This site poses a mixed chemical problem: hydrophobic and aromatic side chains that are best covered lie among charges and exposed backbone groups that need water or a polar partner. The target is an ABC transporter ATP-binding protein from the Bacteroidota/Chlorobiota group, and the binder is an 89-residue helical minibinder.

Target sequence: MSRQVTLEAVNLSKTYGLRAIFSHINFALRTGDRLGITGRNGTGKSTLLKLLAGVAEHTSGEVRRSVDDVVLSDGQQTRHLGFVAPYLQLYNEFTAWEHVELLQQMRGLAFDKSRAQGLFTRFGLERRIHDELNTFSSGMLQRVKYICALIHSPAILLLDEPMSNFDDDGVRTVREVIAEHSPNAVIVIATNDDADLSLTTHTLSVESTAFAAALD

Starting binder: MIKEILRELEEAVDEASEVAKSGDPERILKALQENGNVPLILMILINDNDDDDDDDDDDEEEIEKVFKEYYDRYDEILKIYKKLRKEKR

Predicted structure:
Amino acid sequence: MSRQVTLEAVNLSKTYGLRAIFSHINFALRTGDRLGITGRNGTGKSTLLKLLAGVAEHTSGEVRRSVDDVVLSDGQQTRHLGFVAPYLQLYNEFTAWEHVELLQQMRGLAFDKSRAQGLFTRFGLERRIHDELNTFSSGMLQRVKYICALIHSPAILLLDEPMSNFDDDGVRTVREVIAEHSPNAVIVIATNDDADLSLTTHTLSVESTAFAAALD
Amino acid sequence: MIKEILRELEEAVDEASEVAKSGDPERILKALQENGNVPLILMILINDNDDDDDDDDDDEEEIEKVFKEYYDRYDEILKIYKKLRKEKR
């Protein structure tokens, strides 16, 4: 049985100083939903993702997160959220394997070595797991970010520019992983690429605040 | 908004730094788990050059330096924890 995940924005607004980044964002998502956040660069897509992740504060409104009818508190985010972005900074002086293990330890979760090995193999890094992250290319780092975000099977997966720094094989892997994870999660994708919108069940334009079911 | 996140980070990093002096990996891990959002916050915000942000020019550069400082301190705590964990195994 898949878990029951909800992610809601209720009249959500964000202002820096006197300038509104966005206002009146409303949506409700549940397990199996994949939201595409659209808009030009500089319109608030990444800011909205950070609000959903709980690492930025909204000016007004509310973000609500629940798993199996339990509302998530601030201290539970690392166990239930996965976040991938080109700007995400890993702790690069650790090996790839050490970094994934440390995250699980900080989450208070068992480190499933078989699952970790499977993910590294899936992303083509099985021969580099004991290499320090400071030796990795940007594409390899992006692959490790996905492994870190997926190892704990997050209830909410937040992806900023999900195909950044990937070749065709990496893109295929990410699309497969999203499809496989979606039945147990809410997934949110911030993107400008129409090809990424094929992954989504719903779209939200930050510029117009329109929330709608995606057309197949 | 930013002030509250900075306060949260400062408290968490200071607490974990004090506990790291104990040399006890289980105490360090407990402190890290009690502030479980801190590594996520630092990983997301240290390179925050998002075009979405309104420019408050003086504050942005200084905030980046503060996040870098907390990231570096937290990274050191993680290295201490890893070394102690390895020694106790």
């Amino acid at each position: 049985m898949s878990r029951q995940v909800t992610l809601e924005a209720v009249n959500l607004s964000k202002t820096y100083g006197l300038r509104a980044i966005f206002s009146h964002i409303n949506f409700a998502l549940r397990t199996g939903d994949r939201l595409g956040i659209t808009g030009r660069n500089g319109t608030g897509k990444s800011t909205l993702l950070k609000l959903l992740a709980g690492v930025a504060e909204h000016t007004s409104g509310e973000v609500r997160r629940s798993v199996d009818d339990v509302v998530l508190s601030d201290g539970q985010q690392t166990r239930h959220l996965g976040f991938v972005a080109p700007y995400l900074q890993l702790y690069n002086e650790f090996t790839a394997w050490e970094h994934v293990e440390l995250l699980q330890q900080m989450r208070g979760l068992a480190f499933d070595k078989s699952r970790a090995q499977g993910l590294f193999t899936r992303f083509g890094l099985e021969r580099r797991i004991h290499d320090e992250l400071n030796t990795f290319s940007s594409g390899m780092l992006q692959r490790v970010k996905y492994i870190c975000a997926l190892i704990h099977s997050p209830a909410i997966l937040l992806l900023d520019e999900p195909m950044s720094n990937f070749d065709d094989d990496g893109v295929r892997t990410v699309r497969e992983v999203i499809a496989e994870h979606s039945p147990n999660a809410v997934i949110v994708i911030a993107t400008n690429d129409d090809a990424d919108l094929s992954l989504t069940t719903h779209t939200l334009s930050v510029e117009s605040t329109a929330f709608a079911a995606a057309l197949d | 908004m930013i002030k509250e996140i900075l306060r949260e980070l400062e408290e968490a990093v200071d607490e974990a730094s004090e506990v790291a002096k104990s040399g006890d990996p289980e105490r360090i891990l407990k402190a890290l788990q009690e502030n479980g959002n801190v590594p996520l916050i630092l990983m997301i915000l240290i390179n925050d050059n998002d075009d979405d942000d309104d420019d408050d020019d003086d504050d942005e550069e200084e905030i980046e330096k503060v996040f870098k400082e907390y990231y570096d301190r937290y990274d050191e705590i993680l290295k201490i924890y890893k070394k102690l964990r390895k020694e106790k195994r």

Initially, binder helix 2 runs across target V55, F83 and L88 through Y91, while helix 3 meets target Y91, F94, E98 and M106. All structures and outcomes here come from computational prediction, and none has been tested experimentally.

## Round 1: Position 43 and three aspartates

M43T+D48S+D50E+D75T is predicted to boost binding. Binder T43 stops packing against target L90 but keeps the backbone hydrogen bond to target Q89. S48 replaces a salt bridge to target K50 with a hydrogen bond, and E50 has no lasting partner. T75 gives up packing on target Y91 but removes an acid beside target E93. That may relieve repulsion, although binder E76 now approaches the same glutamate. These mutations enter the working design together.

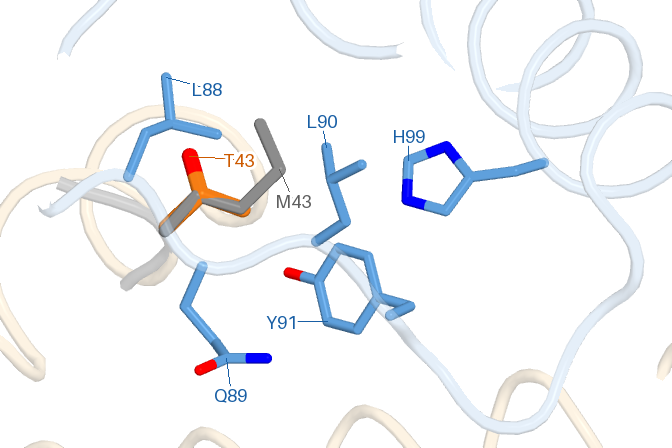
M43T beside target L88, Q89, L90 and Y91, with the old side chain gray, the new one orange and target residues blue. In every panel, a dashed line is a polar contact in that particular model; a bond that most other predictions lack is treated as absent in the text.

## Round 2: Charges on both helices

With G36N+L42R+Y74E+K82E, the design is predicted to bind far worse. Binder N36 and R42 find no partners. E74 hydrogen-bonds to target Y91 but leaves target M106, and E82 forfeits the salt bridge to target E98, which binder K86 takes up. The pose shifts, breaking binder T43's backbone bond to target Q89. Acids probably suit this hydrophobic, negatively edged patch poorly.

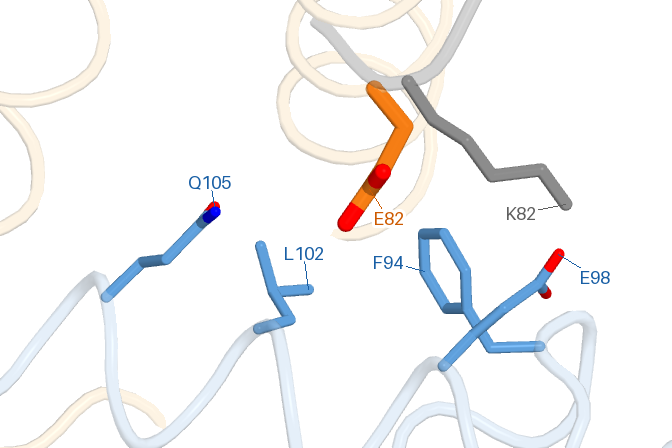
K82E with target F94, E98, L102 and Q105.

## Round 3: Two histidines, a valine and a methionine

M1H+I44V+N47H+Y81M is predicted to diminish binding. Binder H1 only grazes target E57, as methionine did, and V44 keeps isoleucine's partners. H47 still hydrogen-bonds to target Q89 but leaves target Y87. M81 loses the hydrogen bond to target Q105 and most of the packing there and on target L102. The lost packing at 47 or 81 is a plausible cause.

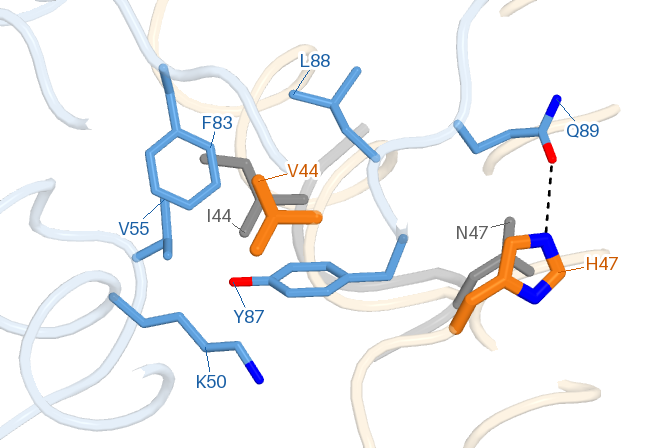
I44V+N47H among target K50, V55, F83, Y87, L88 and Q89.

## Round 4: Moving tyrosines on helix 3

The prediction for L45A+E50D+Y71V+K79Y is much worse binding. Binder positions 45 and 50 had little contact to lose. Y71, however, packed against target Q89 and Y91 and hydrogen-bonded to the target L90 backbone, and valine does none of this. Y79 sacrifices the salt bridge to target E93, and binder N47 and S48 lose their hydrogen bonds. The interface appears to loosen along both helices.

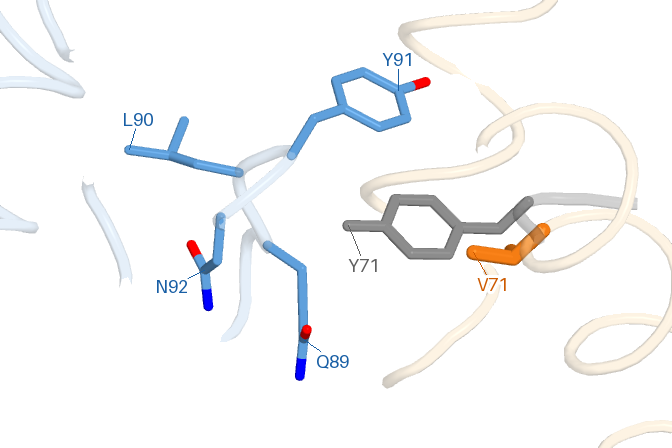
Y71V next to target Q89, L90, Y91 and N92.

## Round 5: Larger rings and an aspartate

N37D+L40F+Y74W is predicted to bind better. Binder L40 packed only on target V55, whereas F40 also reaches target A53, Q77, L81 and F83, suggesting that the ring fills hydrophobic space left open by leucine. D37 moves its hydrogen bond from the backbone of target D74 to that of T78 and packs on target G75 and Q77. W74 keeps tyrosine's partners, target Y91 and M106. Although binder Y81 loses its hydrogen bond, the set joins the working design, with credit shared.

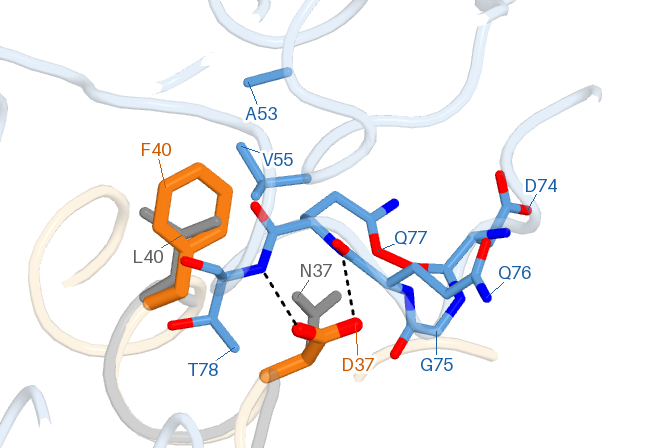
N37D+L40F near target A53, V55 and D74 through T78.

## Round 6: A hydroxyl at 44

I44T+F67L+R85Y leaves predicted binding about the same and is not kept. Binder T44 leaves target K50 but still covers target V55 and F83, which may be sufficient. Position 67 stays off the interface, and Y85 merely brushes target E101 and Q105.

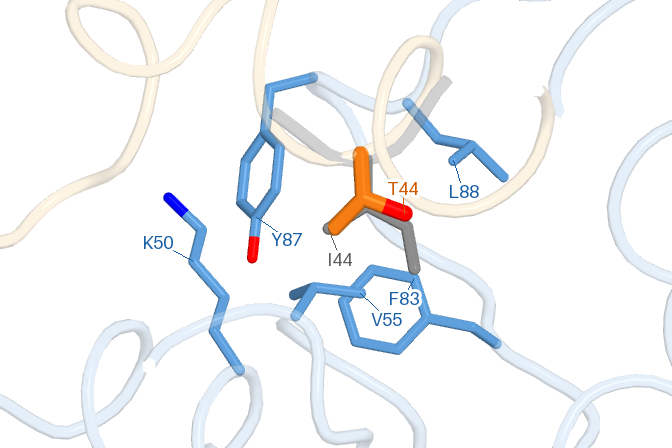
I44T with target K50, V55, F83, Y87 and L88.

## Round 7: Relocating a proline

G36P+P39L+Y71F is predicted to be harmless, without improving on the working design. Binder P36 rests on target G75, while L39 trades target Y91 and M106 for L103. F71 cannot hydrogen-bond to the target L90 backbone but still packs on target Q89 and Y91, so the ring seems to matter more than the hydroxyl.

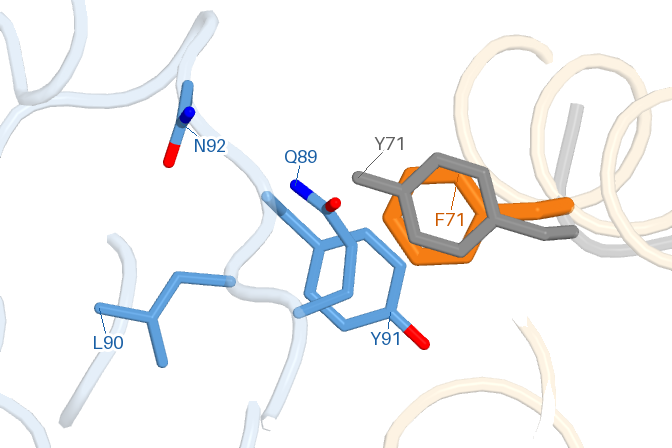
Y71F alongside target Q89, L90, Y91 and N92.

## Round 8: An indole at 40

L32I+F40W+T75V makes little difference to predicted binding and is set aside. Binder W40 adds a hydrogen bond to the target A53 backbone and packing on target T78 and G82. I32 settles on target M106, and V75 on target Y91. Small losses at binder Q33, D37 and P39 may offset these gains.

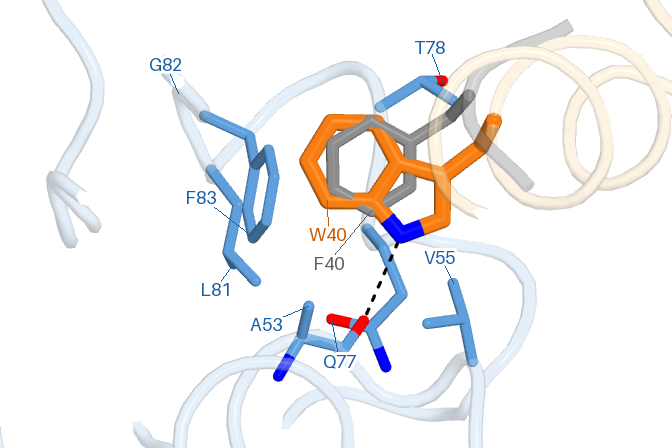
F40W amid target A53, V55, Q77, T78, L81, G82 and F83.

## Round 9: Altering polar groups

Q33E+L45H+D53N+Y71F is predicted to be very harmful. Binder Q33 hydrogen-bonded to the target Q105 backbone and packed on target M106 and G108, but E33 holds none of these. Glutamate lacks the amide donor that a backbone carbonyl would need. H45 swaps packing on target V55 for a bond to its backbone, N53 is unengaged, and the pose shifts. F71 behaves as in round 7, making 33 and 45 the likelier causes.

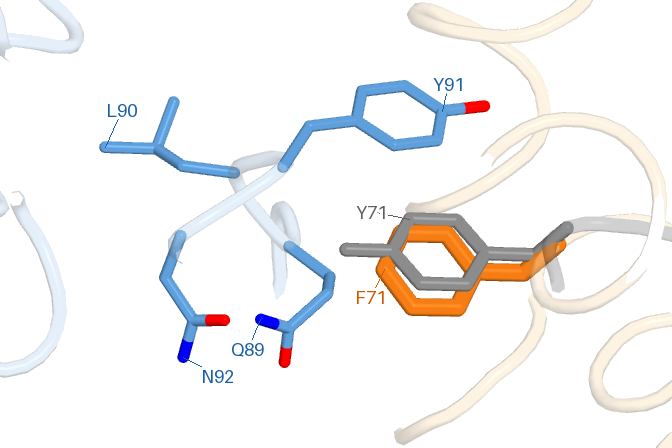
Y71F and target Q89 through N92.

## Round 10: Charges at 29, 46 and 82

Predicted binding diminishes sharply with L29K+I46E+K82R. Binder L29 packed on target Q105 and I46 on target Q89, and both charged replacements lose contact. R82 preserves the salt bridge to target E98, while binder W74 leaves target M106. The result suggests that even the target's glutamines benefit from nonpolar cover.

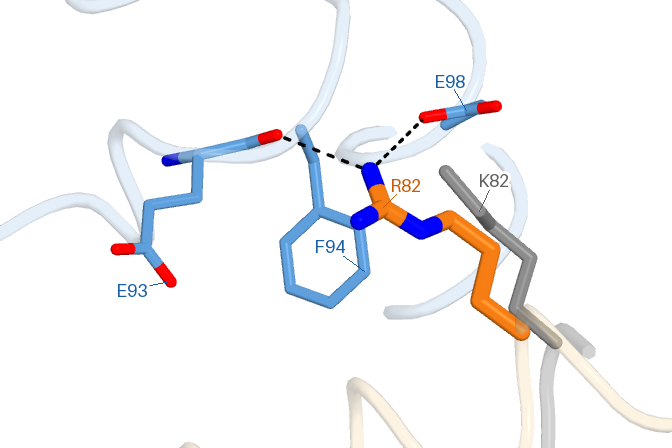
K82R facing target E93, F94 and E98.

## Round 11: Aromatics at 51, 52 and 78

M1H+D51Y+D52Y+L78W is predicted to bind about as well as the working design, which stays. Binder W78 keeps leucine's partners, target Y91, F94 and M106, and adds target H99, L102 and L103. Meanwhile H1 loses its backbone bond to target E57, Y51 leaves target Y87, and Y52 finds nothing. The patch around binder 78 seems to have room for a large ring, without a net benefit here.

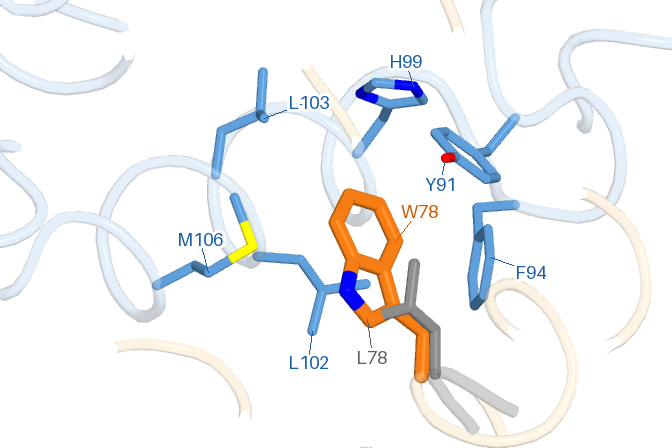
L78W among target Y91, F94, H99, L102, L103 and M106.

## Round 12: Aromatics at 32, 33 and 78

L32F+Q33Y+L78Y is predicted to diminish binding greatly. Binder F32 packs on target M106, but Y33 abandons that methionine and the target Q105 backbone, turning toward target R79 and R107. Y78 hydrogen-bonds to target Q105 while leaving target Y91 and M106. Since tryptophan was tolerated at 78, bulk alone is an unlikely explanation, and the new polar bonds may simply not repay the lost contacts.

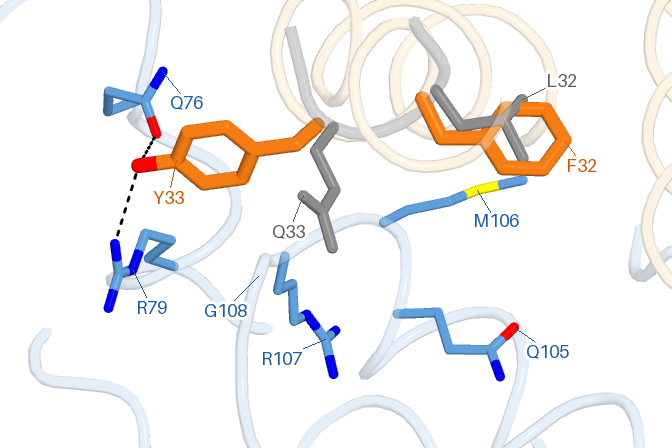
Q33Y+L32F with target Q76, R79 and Q105 through G108.

## Round 13: Hydroxyls on the hydrophobic face

For F40Y+I44T+L78S+K79L, the model predicts far worse binding and cannot place the binder reliably, so no new contacts can be read. Binder T44 was tolerated in round 6. Serine is probably too small and polar to replace L78 against target Y91, F94 and M106, and L79 cannot form a salt bridge with target E93, but neither explanation is isolated.

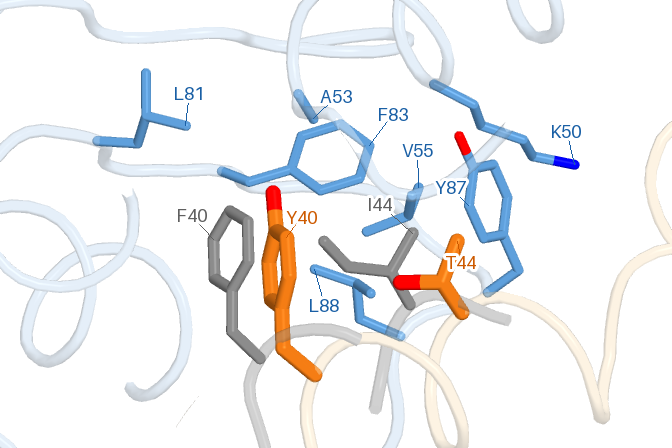
F40Y+I44T with target K50, A53, V55, L81, F83, Y87 and L88.

## Round 14: Exchanging amides

Q33V+I46H+N47I+D53Q is predicted to bind much worse. Binder V33 retains only target G108, losing target M106 and the bond to the target Q105 backbone. I47 still packs on target Y87 but cannot hydrogen-bond to target Q89. H46 keeps isoleucine's contact, and Q53 loses only glancing ones. Removing the amides at 33 and 47 is the likeliest cost.

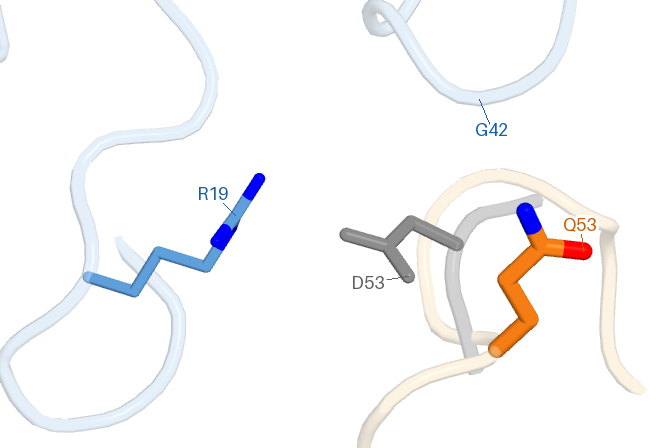
D53Q near target R19 and G42.

## Round 15: The end of helix 2

I46L+E50F+D51S has no clear effect on predicted binding, and the working design stands. Binder L46 packs on target Q89 just as isoleucine did. F50 and S51 make no lasting contact, so binder D51's packing on target Y87 appears dispensable.

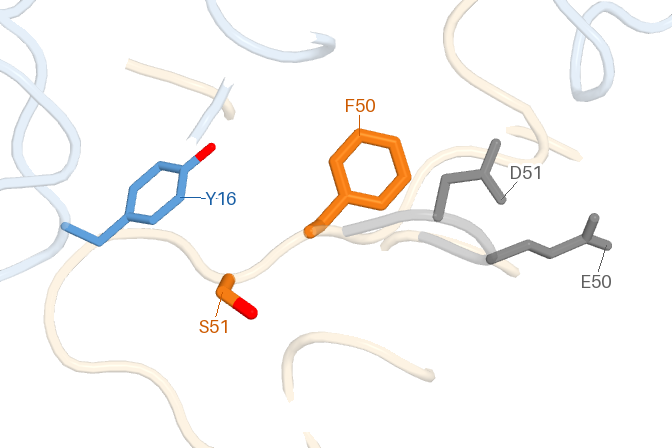
D51S+E50F near target Y16, with the old binder laid onto the new pose.

## Round 16: Hydroxyls and an aspartate

M1S+F40Y+S48D+Y71F is predicted to be neither helpful nor harmful and is not adopted. Binder S1 keeps the backbone bond to target E57. Y40 hydrogen-bonds to the target A53 backbone but leaves target Q77 and F83, D48 restores the salt bridge to target K50, and F71 again keeps its packing. Tolerance of Y40 here points further toward 78 or 79 as the trouble in round 13.

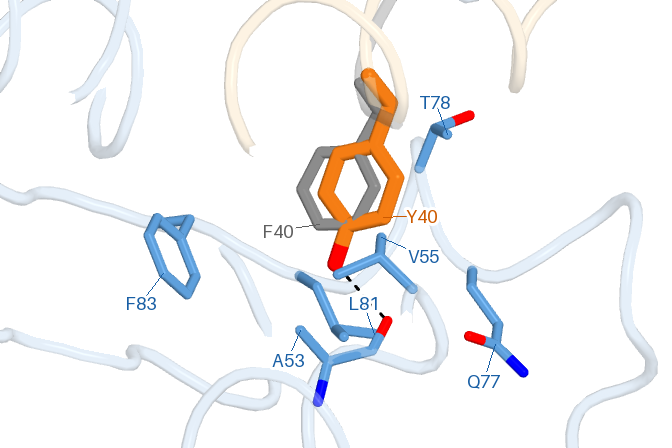
F40Y beside target A53, V55, Q77, T78, L81 and F83.

## Round 17: Positions 32, 44, 51 and 82

Binding is predicted to be essentially unchanged by L32M+I44V+D51F+K82R, which is not kept. Binder M32 packs on target M106, V44 keeps its partners and adds target L88, and F51 leaves target Y87. R82 retains the salt bridge to target E98, suggesting that it was not the main problem in round 10.

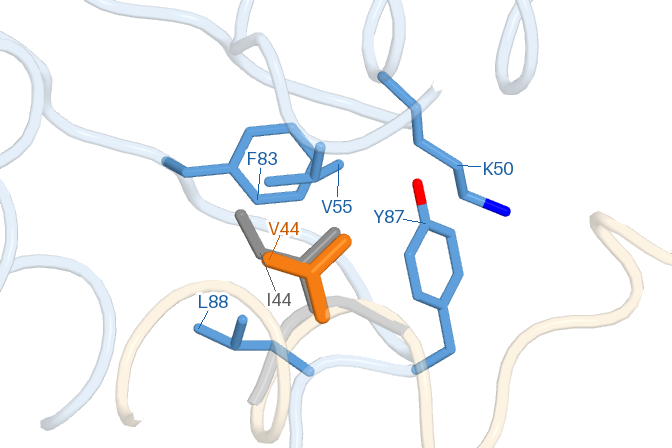
I44V with target K50, V55, F83, Y87 and L88.

## What the predictions favor

The best design is the working design from round 5, carrying N37D+L40F+M43T+D48S+D50E+Y74W+D75T. It is predicted to bind better than the start, with a confidently modelled interface.

Final binder: MIKEILRELEEAVDEASEVAKSGDPERILKALQENGDVPFILTILINSNEDDDDDDDDDEEEIEKVFKEYYDRWTEILKIYKKLRKEKR

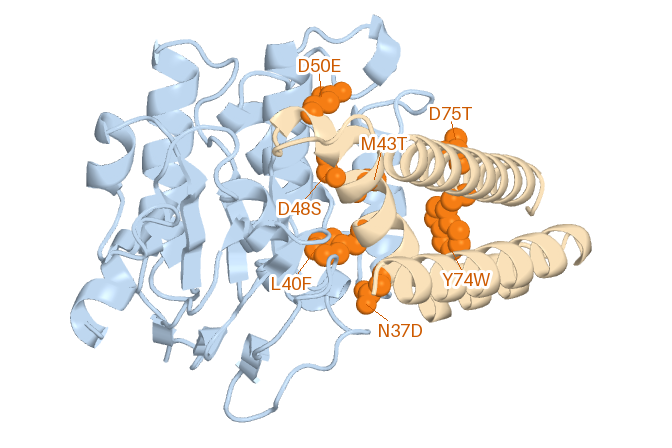
The whole final complex, with the target pale blue, the binder pale orange and side chains that differ from the start as orange spheres.

Every mutation came in a group, so preferences at single positions are inferences. The predictions favor covering two hydrophobic patches. Around target A53, V55, L81 and F83, they favor an aromatic at binder 40, supported by isoleucine or a smaller branched residue at 44. Around target Y91, F94 and M106, they favor rings at binder 71 and 74, with leucine or tryptophan at 78.

Polar anchors complete the interface: binder Q33 to the target Q105 backbone, N47 and the backbone of 43 to target Q89, and positive charges at binder 79 and 82 facing target E93 and E98. Nonpolar residues at binder 29 and 46 and tyrosine at 81 are also worth retaining, while binder 1 and 50 through 52 look permissive.

The predictions argue against replacing binder Q33, charging 29 or 46, placing acids at 74 or 82, and shrinking 71 or 78. Extra contacts alone do not ensure better predicted binding, particularly when they displace existing ones.